Side-chain changes in a minibinder against TerB

The target was the tellurite resistance protein TerB from Clostridiaceae, or possibly one domain of it. Its binding site was a mostly helical surface with an adjoining loop, where hydrophobic side chains lay among charged ones. All structures and binding effects described here were computed, so experiments might show something different.

Target sequence: MFINEFNKRESIIFINLVQALANADEVFAHSEQILIDDYIKELSLNNETIEKLTYESAIEELSSSTDRIKNILYFELLGLALADGSYDEKEIKLLDNIAYKLNIDNAKQQDFINYFKMTKNVNDFITMNPECKIKLLKETAMDLI

Starting binder, 86 residues: SRRHKVVDRLIEILYRLGREGPGEEAAEAFEFIANILLAALKAGDELMKDFADQYANDPELRRLFAARLPDKKAELDAEVRRVRAQ

Predicted structure:
């Protein structure tokens, strides 16, 4: 939703953290790989070899980014984890560690959780134009990040 | 009740959409947000005490719902009353 604000280095870090989140799930589903490939395309990384980073290196390198970028990164990872409906203990622990390491404000963490909780049944309203739906969802999230 | 940024933001969006002209896009978008709120009210989401209190104390918001979603206004009012009585 807001990953277009990442620079190239932040985009590479994000992909590595998405893969770490996917690997924390004991079942790596085909749909998760499709989502990762879609992120790579959206970030304009599809013609590049993406540098592999350890979790610790990725987090350390992100420490020089702005609070806004850190908040966006956490928001997007949380949304990914909640979207597949199989949010398990390992994903929860990884996301909690990310929030701690990035110093994400506790109130902001709760605002993001509340946002995804409120909007999770959006697909039940399938008569609306998908572009309009995405625009409204982004508009709703914009002041939370 | 406690104010929540996500609730405040949804209400702001409803104001903007409700005050736009009679365009089909604005009507669909207003109904979309209203349906999210109605579903959350019915589910007993804790955020909805905040919404219910703001809705009950905001005659302009109630007017916008009456104008934009008259067929859902009575259901919404009933759910707001139920949540506020808890």
């Amino acid at each position: 939703m807001f990953i277009n604000e990442f620079n190239k280095r932040e985009s590479i870090i994000f992909i590595n953290l998405v893969q770490a989140l996917a690997n924390a799930d004991e079942v790596f589903a085909h749909s998760e790989q499709i989502l990762i490939d879609d992120y790579i395309k959206e970030l304009s990384l599809n013609n590049e070899t993406i540098e592999k980073l350890t979790y610790e290196s990725a987090i350390e390198e992100l420490s020089s980014s702005t609070d806004r970028i850190k908040n966006i990164l956490y928001f997007e990872l949380l949304g990914l984890a909640l979207a597949d409906g199989s949010y398990d203990e390992k994903e929860i622990k990884l996301l909690d560690n990310i929030a701690y390491k990035l110093n994400i404000d506790n109130a902001k963490q709760q605002d993001f959780i509340n946002y995804f909780k409120m909007t999770k049944n959006v697909n039940d309203f399938i008569t609306m134009n998908p572009e309009c739906k995405i625009k409204l969802l982004k508009e709703t999230a914009m002041d939370l990040i | 009740s406690r104010r929540h940024k996500v609730v405040d933001r949804l209400i702001e969006i409803l104001y903007r959409l409700g005050r736009e002209g009679p365009g089909e896009e604005a009507a669909e978008a207003f109904e979309f947000i209203a349906n999210i709120l109605l579903a959350a009210l019915k589910a007993g989401d804790e955020l909805m005490k905040d919404f219910a209190d703001q809705y009950a104390n905001d005659p302009e918001l109630r007017r916008l719902f009456a104008a934009r979603l008259p067929d859902k206004k009575a259901e919404l009012d009933a759910e707001v009353r139920r949540v506020r009585a808890q």

From the binder's first helix, K5, V6, L10 and I13 lay against the target, R9 formed salt bridges with target E139 and D143, and R16 also paired with E139. From the second helix, F32 sat among target V122, F125, M128, K133 and L136. Binder I36 and A40, along with L47 and M48 in the third helix, gathered around target M118. Each trial modified the current lead, meaning the best design so far, beginning with this one.

Trial 1 made the changes R16->K/I36->Y, altering a salt-bridge partner of target E139 and a neighbour of target M118. The complex was predicted to be looser than with the current lead, and the changes were dropped. The variant could not be placed reliably on the target. Tyrosine may have been too bulky, or lysine too short, but the two effects could not be separated.

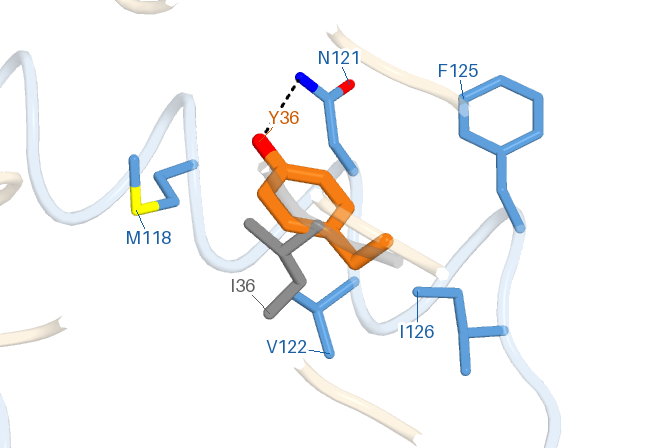
Binder I36->Y near target M118, V122 and F125, with the old side chain gray, the new one orange and target residues blue. In every panel, a dashed line is a polar contact in that particular model; the text goes by what most predictions agree on, which may be fewer bonds.

Trial 2 introduced A39->G/K72->L in the second and fifth helices, where neither original residue kept contact with the target. Carrying them, the design was expected to bind more strongly, and it became the current lead. The new residues made no lasting contact either, so the contacts did not explain the gain.

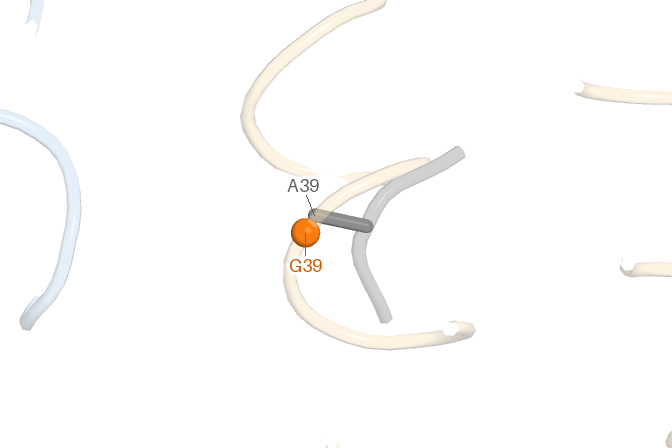
Binder A39->G, with no target residue near enough to draw.

Trial 3 made L41->A/E79->M, again at second- and fifth-helix positions without a regular target partner. The pair was predicted to enhance affinity greatly over the current lead and was kept. Neither new residue engaged the target, but binder A43 now met target K117 and M118, while binder A29 left target L136 and binder M48 left M118. Binder E12 also came near the like-charged target D143. The helices may have settled differently, an indirect effect that could not be assigned to either change.

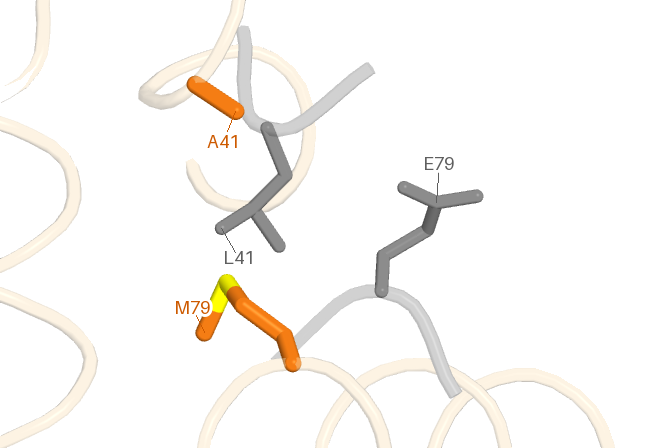
Binder L41->A/E79->M, with no target residue within drawing range.

Trial 4 tested E28->R/A40->G. Binder E28 had grazed target T127 and M128, and A40 had grazed target M118. The modelled complex was far looser than with the current lead, which stayed in place. No dependable bound arrangement emerged. Reversing a charge beside the target loop could have been costly, as could putting a second helix-weakening glycine next to binder G39.

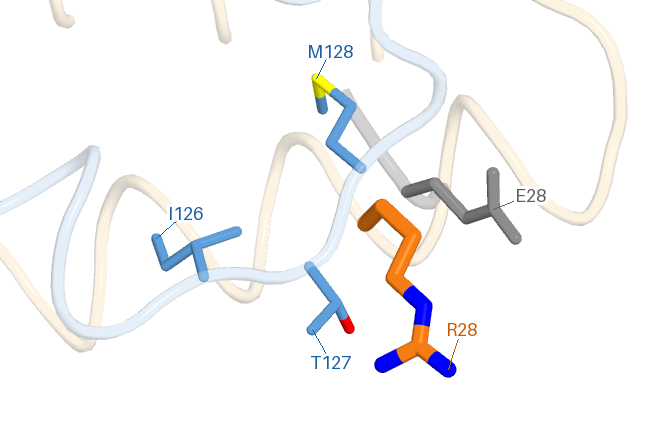
Binder E28->R beside target I126, T127 and M128.

Trial 5 made the single change L47->E, at a leucine resting against target N114 and M118. The resulting binder was predicted to be weaker than the current lead and was set aside. Glutamate still reached M118 but lost N114. Binder A43 lost target K117 and M118, although binder V6 gained target L144. A carboxylate, which is costly to shield from water, probably suited the methionine's surroundings less well than leucine did.

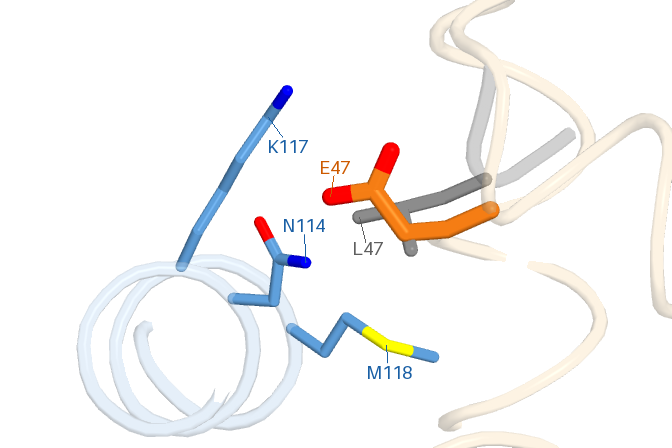
Binder L47->E with target N114, K117 and M118.

Trial 6 introduced A26->P/K42->D at second-helix positions that had no persistent target contact. The changes were predicted to enhance affinity and were carried into the current lead. P26 stayed off the interface, while D42 brushed target K120 and N121. Aspartate may have suited the nearby lysine better than another positive charge did, and proline can stabilize the beginning of a helix, but neither was tested alone.

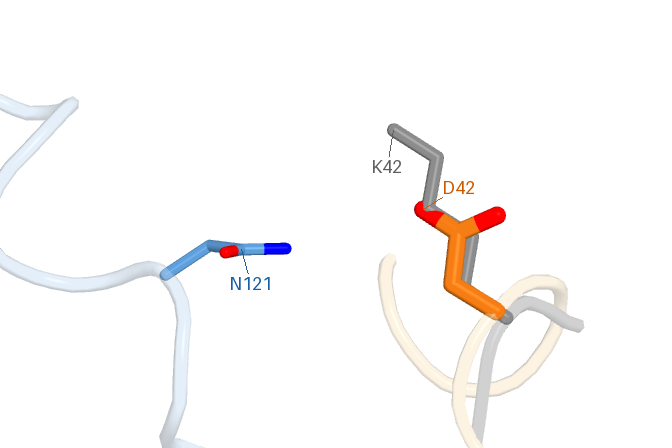
Binder K42->D next to target N121.

Trial 7 made K5->Q/E31->D. Binder K5 had formed a salt bridge with target D111 and touched L144, while binder E31 had leaned on target F125. The complex was computed to be much looser than with the current lead, and the pair was discarded. Its geometry was uncertain. Glutamine lacks the charge needed for a salt bridge, and the shorter aspartate may have offered less surface to the phenylalanine ring.

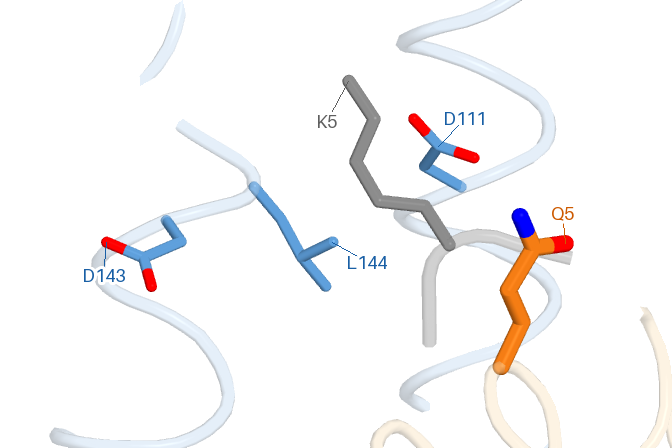
Binder K5->Q, overlaid on the earlier design's pose, with target D111, D143 and L144.

Trial 8 tested D42->V/L47->T. Binder D42 had lightly touched target K120 and N121, and L47 had lain against target N114 and M118. This design was expected to be a far weaker binder than the current lead and was not kept. It had no trustworthy placement. A short, polar threonine may have covered M118 poorly, consistent with the cost of losing leucine in trial 5, though valine could also have contributed.

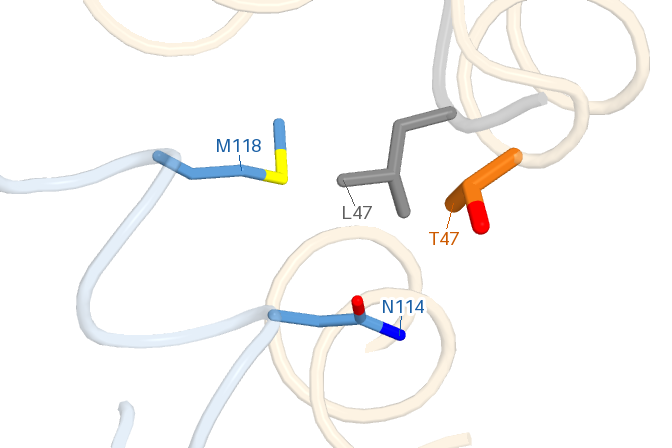
Binder L47->T, superimposed on the earlier design's pose, near target N114 and M118.

Trial 9 made L37->I/A43->I. Binder L37 had skimmed target M118, and A43 had fitted against target K117 and M118. Compared with the current lead, the pair was predicted to reduce affinity sharply, and it was dropped. I37 made no lasting contact, and I43 retained only K117. Both positions thus lost M118, perhaps because isoleucine branches close to the backbone and fits a helix differently from leucine or alanine.

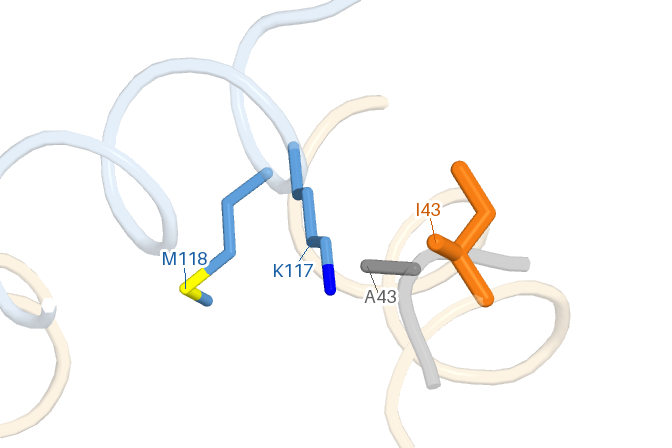
Binder A43->I beside target K117 and M118.

Trial 10 introduced L10->F/E31->M, where binder L10 had contacted target T140 and E31 had contacted target F125. The predicted complex was far looser, so the current lead stood. The new contacts could not be established. The aromatic ring may have crowded a space suited to leucine, although the loss of glutamate was another possible cause.

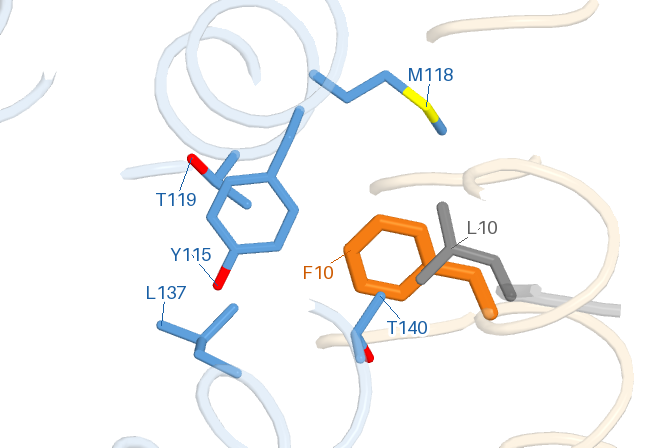
Binder L10->F among target Y115, M118, L137 and T140.

Trial 11 tested E31->K/L37->Y, replacing the glutamate against target F125 and the leucine at the edge of target M118. With these changes, the binder was expected to be much weaker than the current lead and was set aside. No reliable binding mode was found. Charge reversal or tyrosine's bulk could have been responsible. Aspartate, methionine and lysine at position 31 had each accompanied a large predicted loss, though always alongside another change.

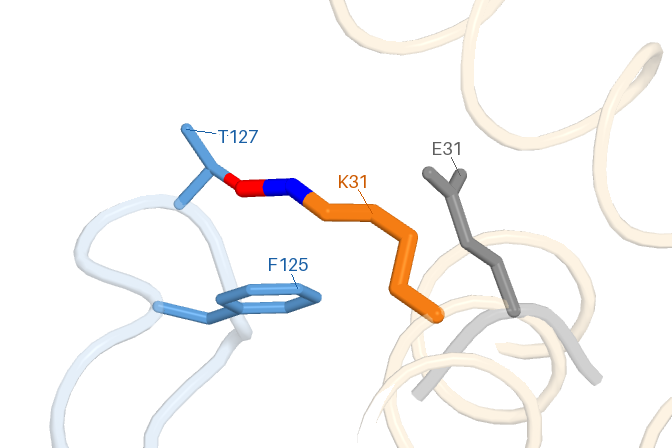
Binder E31->K near target F125 and T127.

Trial 12 made K5->Q/R16->L, at residues that had formed salt bridges with target D111 and E139 respectively. The changes were predicted to reduce affinity greatly relative to the current lead and were not retained. The binder's position was unresolved. Removing positive charges from the first helix probably weakened its attraction to this acidic part of the target.

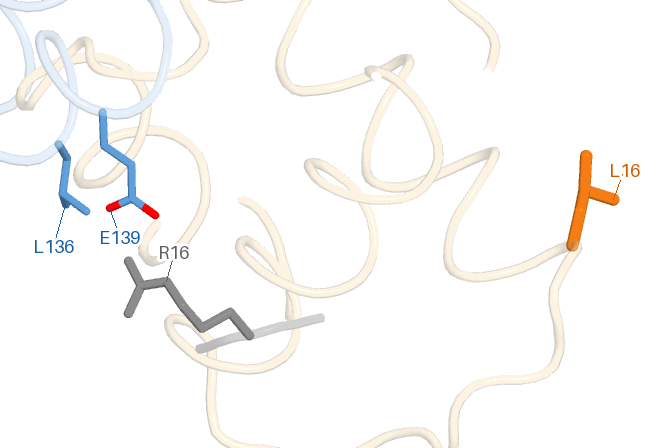
Binder R16->L, laid over the earlier design's pose, with target L136 and E139.

Trial 13 introduced A29->M/F32->H. Binder A29 had just reached target M128 and L136, while F32 had nestled among target V122, F125, M128, K133, L136 and L137. The complex was modelled as far looser than with the current lead, and the pair was rejected. No convincing bound structure resulted. The smaller, more polar histidine was plausibly a poor match for this largely hydrophobic pocket, and methionine may have crowded its rim.

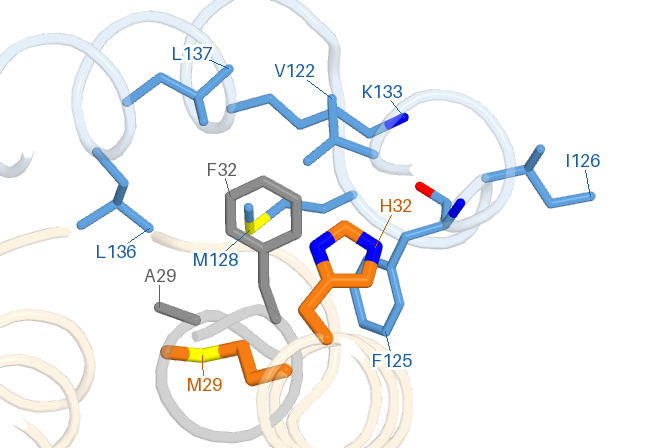
Binder A29->M/F32->H, overlaid on the earlier design's pose, among target V122, F125, M128 and L136.

Trial 14 made Y15->K alone, at a first-helix position with no sustained target contact. The binder was predicted to be stronger and became the current lead. K15 also stayed clear of the target. Elsewhere, binder L47 gained target K117, and binder R9 lost its salt bridge with target D143. These shifts did not clearly explain the gain, though extra positive charge on a helix facing acidic residues may have helped at a distance.

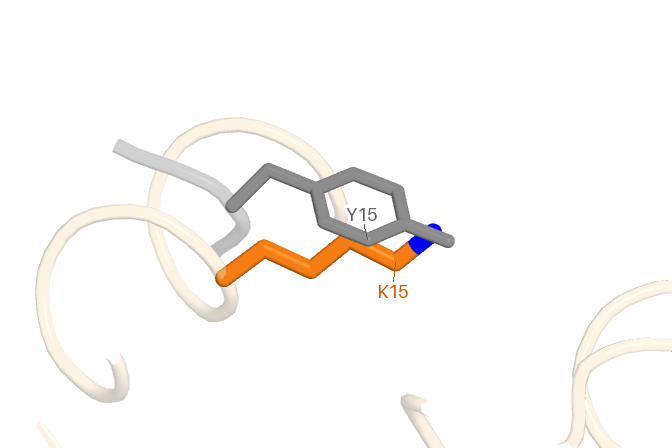
Binder Y15->K, with no target residue close enough to show.

Trial 15 tested K5->R/L14->F. Binder K5 had paired with target D111 and touched L144, whereas L14 had no regular partner. The changes were predicted to leave affinity about the same, and the current lead was retained. R5 kept the D111 salt bridge and hydrogen-bonded to the backbone of target D143, but approached the positive target K108. Binder R9 regained its bridge to D143. Arginine appeared able to stand in for lysine, with gains and costs perhaps cancelling.

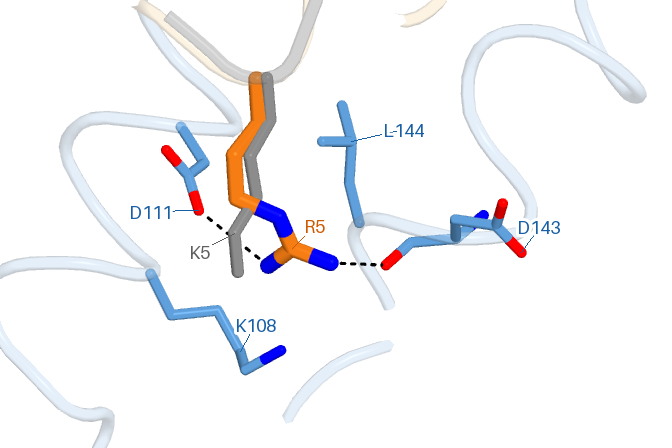
Binder K5->R with target K108, D111, D143 and L144.

Trial 16 made H4->N/L37->W. Binder H4, in a loop, had grazed target N114, and L37 had grazed target M118. The complex was expected to be much looser than with the current lead, and the changes were dropped. Both light contacts persisted, and binder V6 gained target L144. However, binder L10 lost target M118, N35 lost target F125, and D42 lost a backbone hydrogen bond to target K120. Such scattered losses suggested that the large tryptophan had shifted the binder, though its effect was not isolated.

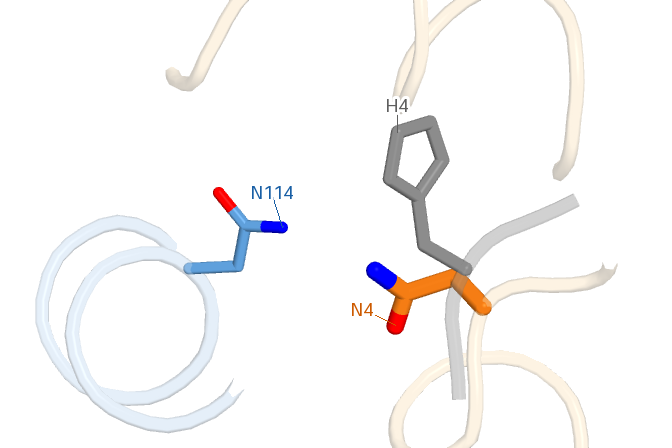
Binder H4->N beside target N114.

Trial 17 introduced H4->L/F32->D, changing the histidine near target N114 and the phenylalanine in the pocket around target F125 and L136. This binder was computed to be far weaker than the current lead and was discarded. It could not be positioned with any certainty. As with histidine at position 32, lost hydrophobic contact was a likely cause, here compounded by the cost of burying a charge.

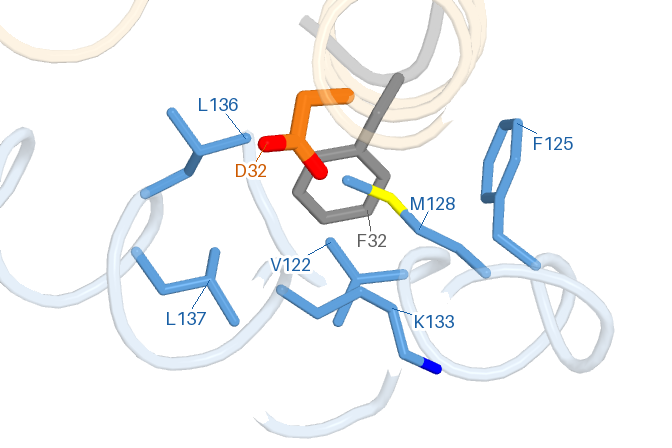
Binder F32->D, superimposed on the earlier design's pose, among target V122, F125, M128, K133, L136 and L137.

Trial 18 tested L17->W/I36->V. Binder L17 had made no consistent contact, while I36 had pressed against target M118 and V122. The pair was predicted to reduce affinity greatly compared with the current lead and was not kept. W17 reached target K135, L136 and E139, hydrogen-bonding to the last, and binder E25 gained a salt bridge with K135. Yet V36 only brushed M118, binder L10 lost M118, and binder D42 lost its backbone bond to target K120. New contacts at the edge apparently did not make up for poorer packing at the centre.

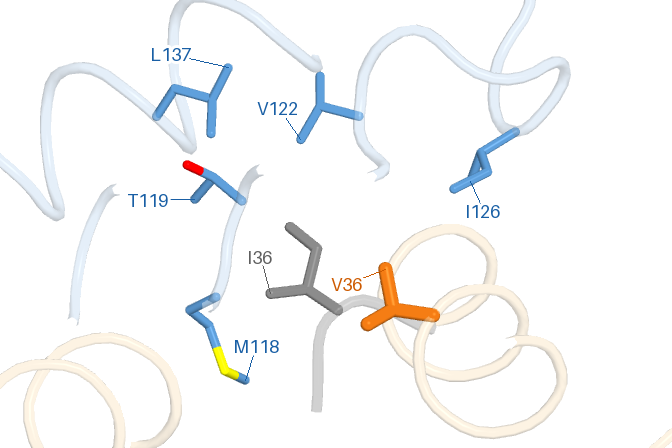
Binder I36->V near target M118, T119 and V122.

Trial 19 made V6->Y/F32->L. Binder V6 had touched target N114, Y115 and M118, and F32 had filled the hydrophobic pocket. The predicted complex was looser than with the current lead, which stayed. L32 held target V122, F125 and M128 but lost K133, L136 and L137, while Y6 met target D111, M118 and L144. Binder K5 lost D111 and L144, and R9 lost its bond to the backbone of target E139 while regaining D143. Binder E28 gained a hydrogen bond to target T127, and I36 reached target T119. Leucine probably underfilled the pocket, and tyrosine may have displaced K5.

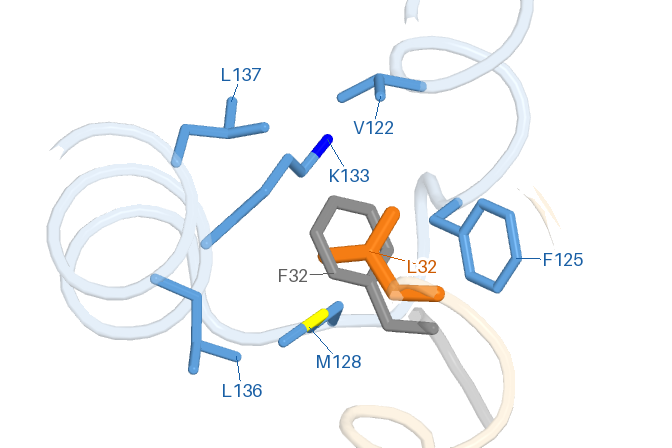
Binder F32->L among target V122, F125, M128, K133, L136 and L137.

The best design overall came from trial 14 and carried Y15->K/A26->P/A39->G/L41->A/K42->D/K72->L/E79->M. It was predicted to bind far better than the starting design, and its interface was modelled with confidence.

Final sequence: SRRHKVVDRLIEILKRLGREGPGEEPAEAFEFIANILLGAADAGDELMKDFADQYANDPELRRLFAARLPDLKAELDAMVRRVRAQ

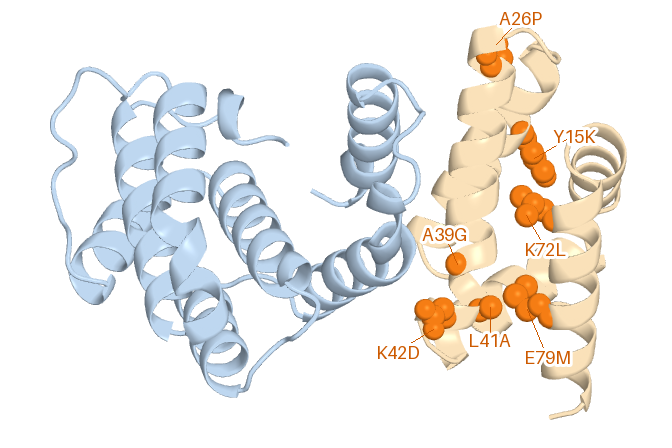
The whole final complex, with the target pale blue, the binder pale orange and side chains that differ from the start as orange spheres.

The predictions favored a closely fitted hydrophobic centre. Binder F32 supplied a nonpolar ring for the pocket lined by target V122, F125, M128, L136 and L137. Around target M118, the preferred design had aliphatic side chains at binder V6, L10, I36 and L47, and small ones at A40 and A43. Alongside these, it had positive charge at position 5, where lysine or arginine could pair with target D111, and arginines at 9 and 16 facing target E139.

The predictions argued against polar or charged replacements at binder positions 32 and 47, removing the charges at 5 and 16, adding aromatic bulk at 6, 10, 36 or 37, and replacing E31. Most of these cautions rested on paired changes, and only L47->E was isolated. Every predicted gain came from positions that had lacked a lasting target contact, so the favored approach was to preserve the hydrophobic centre and its flanking charges while varying the scaffold around them.